Side-chain replacements in a minibinder against Vibrio ribosome recycling factor

Target, Vibrio ribosome recycling factor (possibly a single domain of it): MRSSYTVTQWWFVIDTTINISLPSLIHRVGGDAVQEAKLLAQQHACQLKRVRRSRNWMISGEALQIQAFCQCINTLHPESLAFMIRKITPALQLHQDKLESPQQRLKRLLVEDPNMTLSELMELTQCSLVEARRARFDADDL

Starting binder, 72 residues in three helices: QRRLSRRERRKMLRAMIKLIRELARLQGGPEPSRREIREFKRRFRAIGDDRARRLFRNARRLVREARREARQ

Co-folded model of the target and the binder:
Amino acid sequence: MRSSYTVTQWWFVIDTTINISLPSLIHRVGGDAVQEAKLLAQQHACQLKRVRRSRNWMISGEALQIQAFCQCINTLHPESLAFMIRKITPALQLHQDKLESPQQRLKRLLVEDPNMTLSELMELTQCSLVEARRARFDADDL
Amino acid sequence: QRRLSRRERRKMLRAMIKLIRELARLQGGPEPSRREIREFKRRFRAIGDDRARRLFRNARRLVREARREARQ
């Protein structure tokens, strides 16, 4: 059963999502390859969708998830999806600040909202209590 | 890029609140509380114009996708 998101969880989802344009994707890689890429993107919690009334496509998701997707297609389909790799790779460099580690992310959230409880942090990020306590300790240190 | 006026930021914030309420409704969740909305407003007011524009675009996209899924 899917639990409903809090407003803080929506803030996090919205704030960490990036969008990368993939112009004329079907023309560049072919329809079959796009369908495979779409399934692989979904497996990495990314969405690969065509822009409405356009031949352009867009991949959307958290930077770390798009990075993992890009690594996956570079392993499985390095030649047939080369166009996507060439577009995604430099776009991720522009979002280097969003490629923080999971522990750095937890620390940042606590620094940004000092009143957030560990229970709220765990609910937002699905981290363990141990991870939440470590992040609180790290956020309180110099 | 171009700065957002204070009026533009207020309009964008009101639209963001509507989008967040719509997301909660489409997901079957409870209406956001007054405290949650106050905290969202505080955070939104603290971010710069580029980040605010990005959040707004992302929220609009997520609502459109959620509406599409609800019709299937």

The site centered on a target helix carrying V7, W10, W11, I14 and D15, flanked by loop residues S4 to T6 and T17 and by strand residues including N19, Q47 and K49. All structures here were models, and every effect on binding was predicted from them rather than measured. Replacements were all in the binder, and each mutant was built from and compared with the reference, the best design up to that point.

The first mutant, N58D, was computed to be unfavorable. The binder's N58 had rested against target I14 and T17, hydrogen bonding to their backbone and to N19. Aspartate has a similar shape but trades the amide's hydrogen donor for a negative charge, a likely mismatch here. The mutant had no reliable docked model, so this was only an inference.

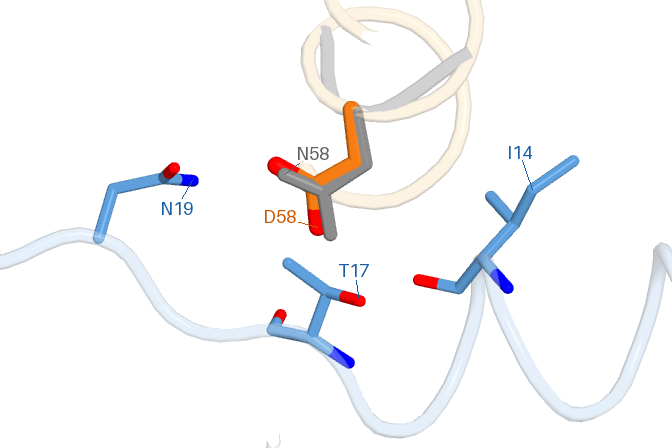
N58D overlaid on the reference pose near target I14, T17 and N19, with the old side chain gray, the new one orange and target residues blue. Only one of the repeated predictions is pictured each time, with dashes for its possible hydrogen bonds; only those that persist from model to model count as bonds in the text.

With G29Y, P30Q and L55W together, predicted binding was weaker. Binder loop residues G29 and P30 had only grazed target S4, while L55 in helix 3 lay against W11, I14 and D15. Tryptophan may have been too bulky there, or the loop may have needed its glycine and proline, but the mutant could not be placed confidently and the effects were inseparable.

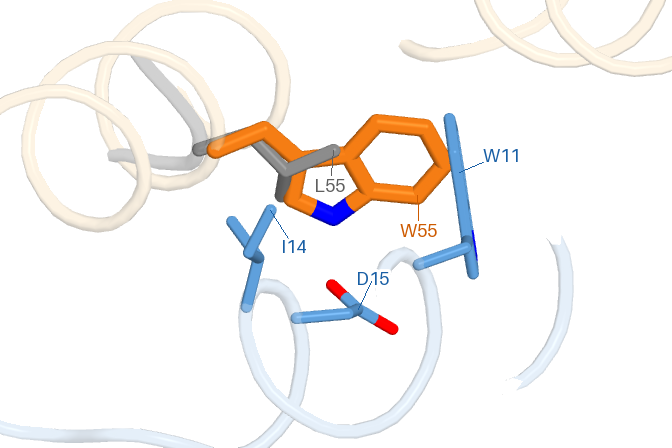
L55W overlaid on the reference pose beside target W11, I14 and D15.

I47L was predicted to destabilize the complex. The isoleucine, in the loop after binder helix 2, had leaned on target W11. Leucine merely moves a branch in the side chain, yet no dependable pose emerged, and the contacts offered no explanation.

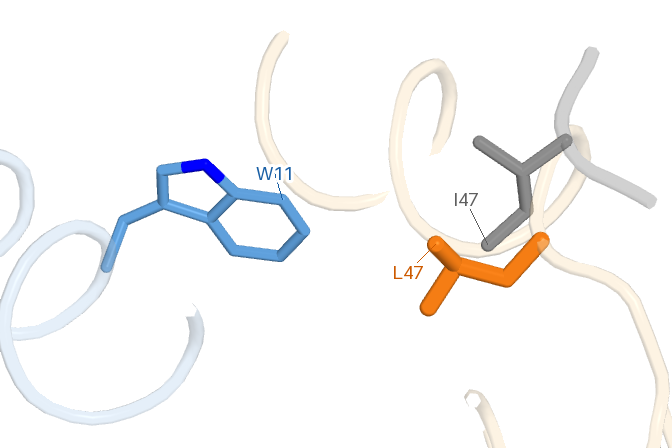
I47L next to target W11.

L55V gave much stronger predicted binding and became the reference. Valine touched the same target residues as leucine had, W11, I14 and D15, but elsewhere binder I20 and A24 now reached W10, and F40 reached I14. The more compact, beta-branched side chain probably let the binder settle closer around the target helix.

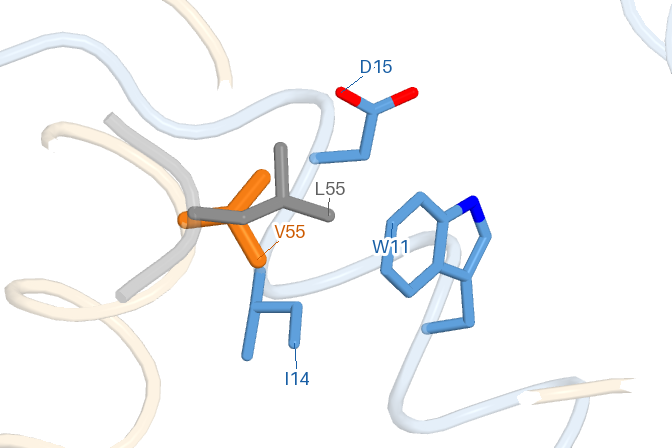
L55V among target W11, I14 and D15.

Q27L was computed to be strongly unfavorable. In binder helix 1, Q27 had contacted target S4 and W10 and hydrogen bonded to the Y5 backbone. Leucine cannot make that bond, which may have contributed, although there was no trustworthy pose to inspect.

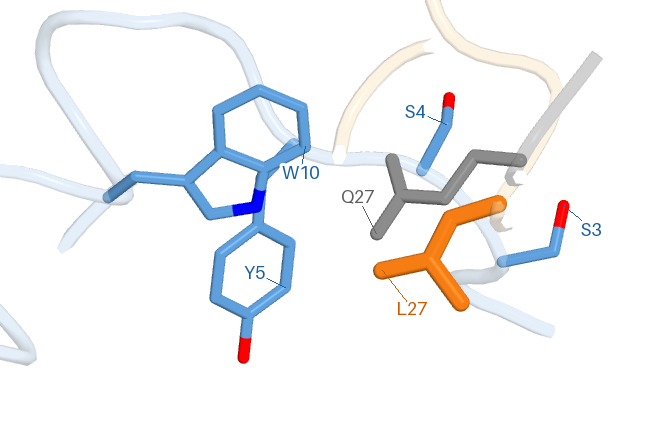
Q27L overlaid on the reference pose near target S4, Y5 and W10.

Combining L23M, Q27L and V55L weakened predicted binding. M23 only brushed target W10, where leucine had packed, and L27 lay against M1 and S4 without the Y5 hydrogen bond. L55 kept valine's partners, and binder A59 gained contact with W10, but the contacts of A24 with W10 and F40 with I14 disappeared. That fitted the idea of valine allowing a closer approach, without pinning the loss on any one replacement.

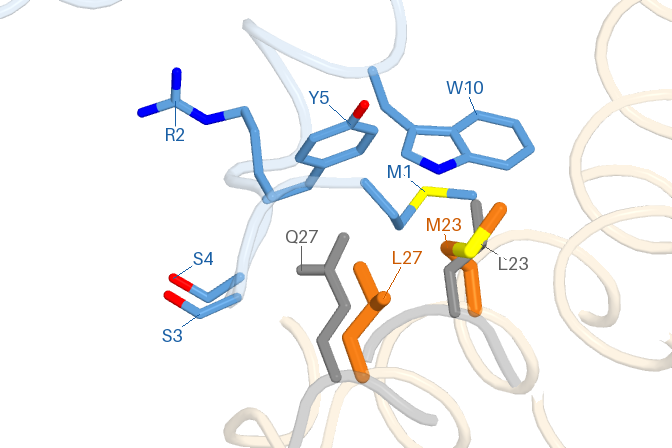
Q27L and L23M with target M1, S4, Y5 and W10.

R57Y was predicted to stabilize the complex and was carried forward. The arginine in binder helix 3 had scarcely reached target N19, whereas tyrosine packed against it, and binder R61 picked up a hydrogen bond to Q47. A flat, fairly rigid ring plausibly covered this strand surface better than a flexible charged chain.

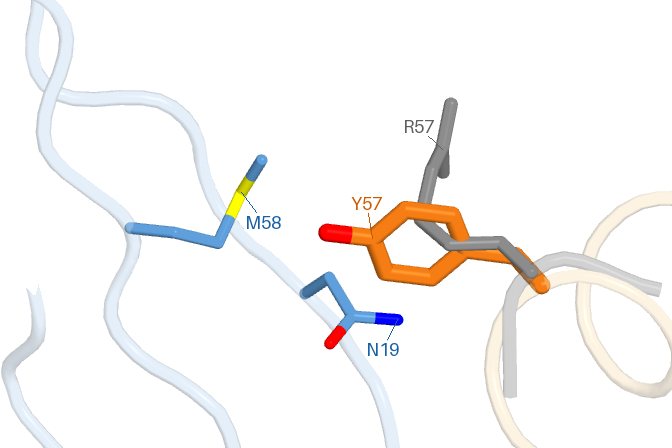
R57Y beside target N19 and M58.

I20L, L23H and I47R together left predicted binding about the same, so the reference stayed. L20 kept the contacts with target V7 and W10, while H23 packed against Y5 and W10 and hydrogen bonded to W10. R47 still lay on W11 and formed salt bridges with D15 and E112, but approached the like-charged R108. Binder F40, A59 and L62 gained contact with W10, whereas A24 and Q27 lost it, and Q27 also lost its bond to Y5. Gains and losses may have canceled.

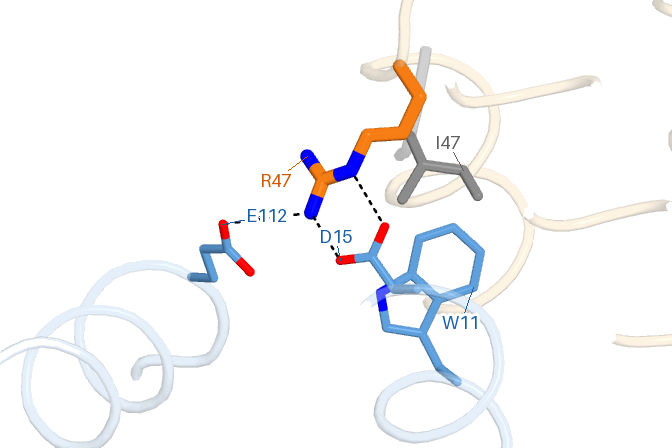
I47R with target W11, D15 and E112.

The set I20L, L23H and A24F was computed to be favorable and became the reference. L20 and H23 behaved as in the previous mutant, and binder F40, A59 and L62 again closed in on target W10. Where A24 had touched W10, F24 lay across T6 and V7. Q27 left W10 but this time kept its hydrogen bond to Y5. Broader coverage of the start of the target helix was a plausible cause, though A24F was never tested alone.

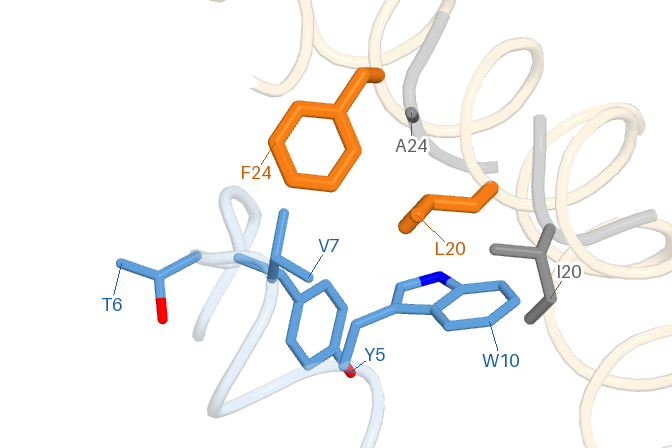
A24F and I20L near target Y5, T6, V7 and W10.

I47R by itself made little difference to predicted binding and was not kept. Arginine's long hydrocarbon stem preserved the packing on target W11, and its tip paired with D15. However, binder R54 lost its own salt bridge to D15 and touched I18, while binder R51 came near the positive target K98. One partner for D15 seemed simply to have displaced another.

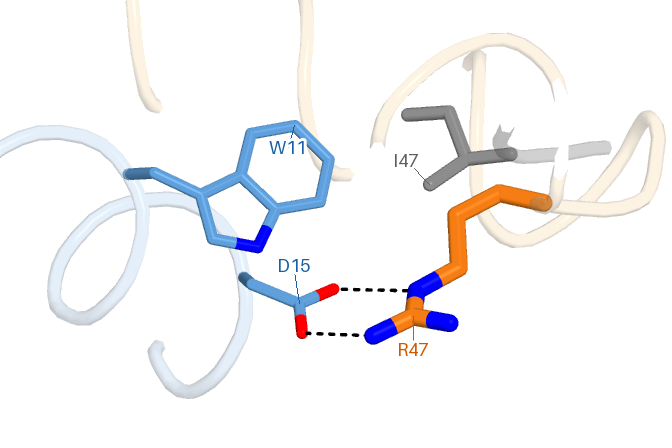
I47R beside target W11 and D15.

Q1S, L19I and I47R were computed to be roughly neutral as a group and were also set aside. Binder position 1 had no lasting target contact either way. I19 packed on target W10, which leucine had only skimmed, and binder F24 and L62 gained contacts with W10 and Y5, respectively. R47 stayed on W11 and bridged to D15 and E112, but sat near R108, and again binder R54 gave up its salt bridge to D15.

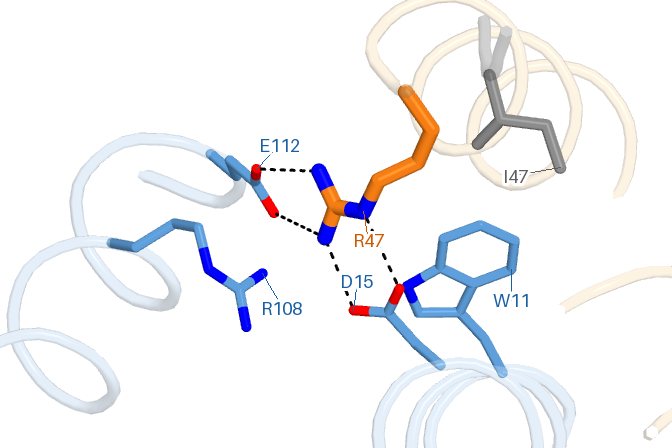
I47R with target W11, D15, R108 and E112.

Predicted binding hardly moved with E39M, R43K and I47R, and the reference was retained. In binder helix 2, M39 lightly touched target V7, T8 and D113, where glutamate had made no persistent contact. K43 packed on W11 as arginine had and added a salt bridge to D113. R47 also lay on W11 and paired with D15 and E112, while binder R54 again lost its D15 bridge. Such peripheral ion pairs may be worth little because water competes for both charges.

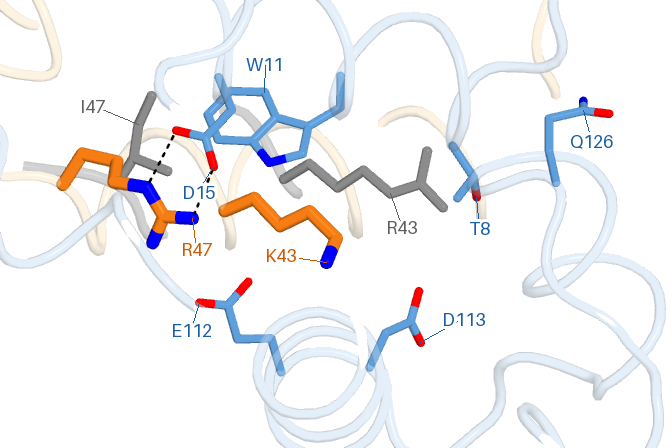
R43K and I47R near target W11, D15, E112 and D113.

F40L was predicted neither to stabilize nor to destabilize the complex appreciably, and was not adopted. The phenylalanine in binder helix 2 had spanned target V7, W10, W11 and I14. Leucine reached only the tryptophans, but binder M16 gained contact with W11, perhaps compensating for the smaller side chain.

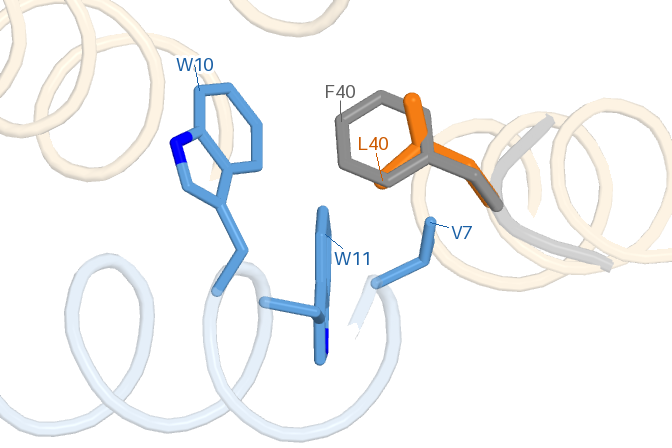
F40L by target V7, W10 and W11, with the old binder overlaid on the new pose.

For V55I, predicted binding was essentially unchanged, and valine stayed. Both side chains fitted against target W11, I14 and D15. Isoleucine is as large as leucine but branches next to the backbone like valine, so shape, more than volume alone, probably explained the earlier gain.

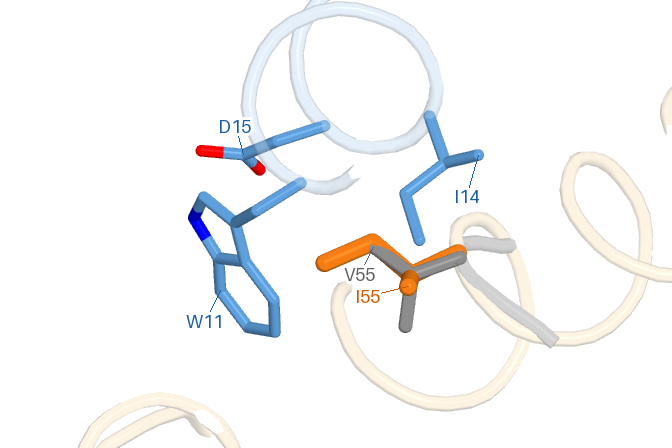
V55I among target W11, I14 and D15.

A59R was predicted to destabilize the complex severely. The alanine's methyl group, on binder helix 3, had nestled against target W10 and I14. Arginine would bring bulk and charge into that tight nonpolar spot, the likely trouble, although no convincing pose was obtained.

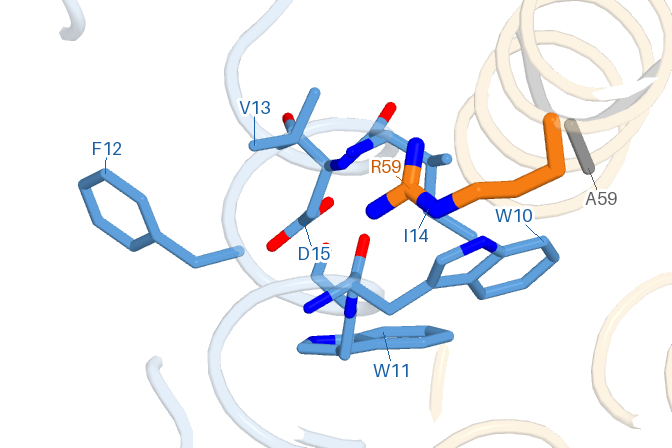
A59R overlaid on the reference pose near target W10, W11 and I14.

A46R had no clear effect on predicted binding and was left out. Neither alanine nor arginine at this helix 2 position held a stable contact with the target, and the only gain elsewhere was binder R54 touching I18. The position apparently lay outside the working interface.

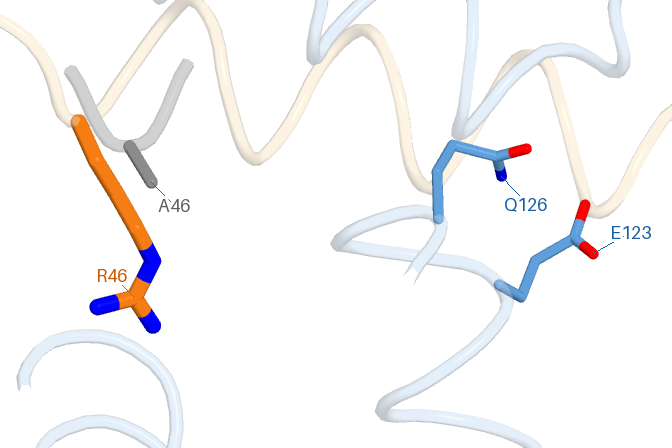
A46R with target E123 and Q126.

The best design carried I20L, L23H, A24F, L55V and R57Y. It had a confidently modelled interface and much stronger predicted binding than the start.

Final binder: QRRLSRRERRKMLRAMIKLLREHFRLQGGPEPSRREIREFKRRFRAIGDDRARRVFYNARRLVREARREARQ

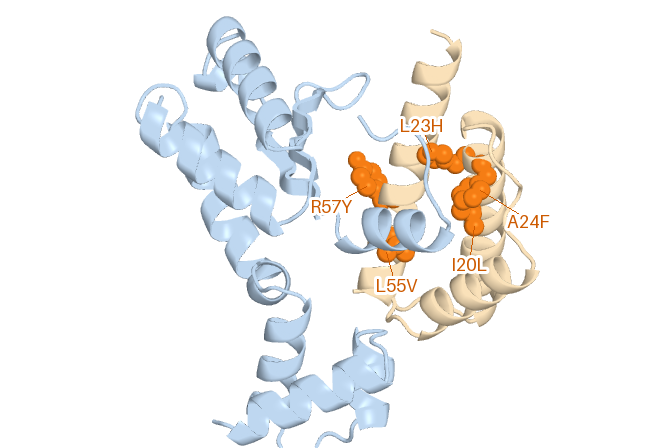
The final complex, with the target pale blue, the binder pale orange and side chains that differ from the start as orange spheres.

Overall, the predictions favored a close, mostly nonpolar fit around target V7, W10, W11 and I14. On the binder, that meant a beta-branched valine or isoleucine at 55, a small residue at 59, phenylalanine or leucine at 40, and L20, H23 and F24 as a set covering target Y5 to W10. Around this core, they favored the amides of Q27 and N58, which hydrogen bonded to the target backbone, and tyrosine at 57 against target N19. The choices to avoid were arginine at 59, aspartate at 58, and leucine at 27, 47 or 55, while extra salt bridges at the rim brought no predicted gain.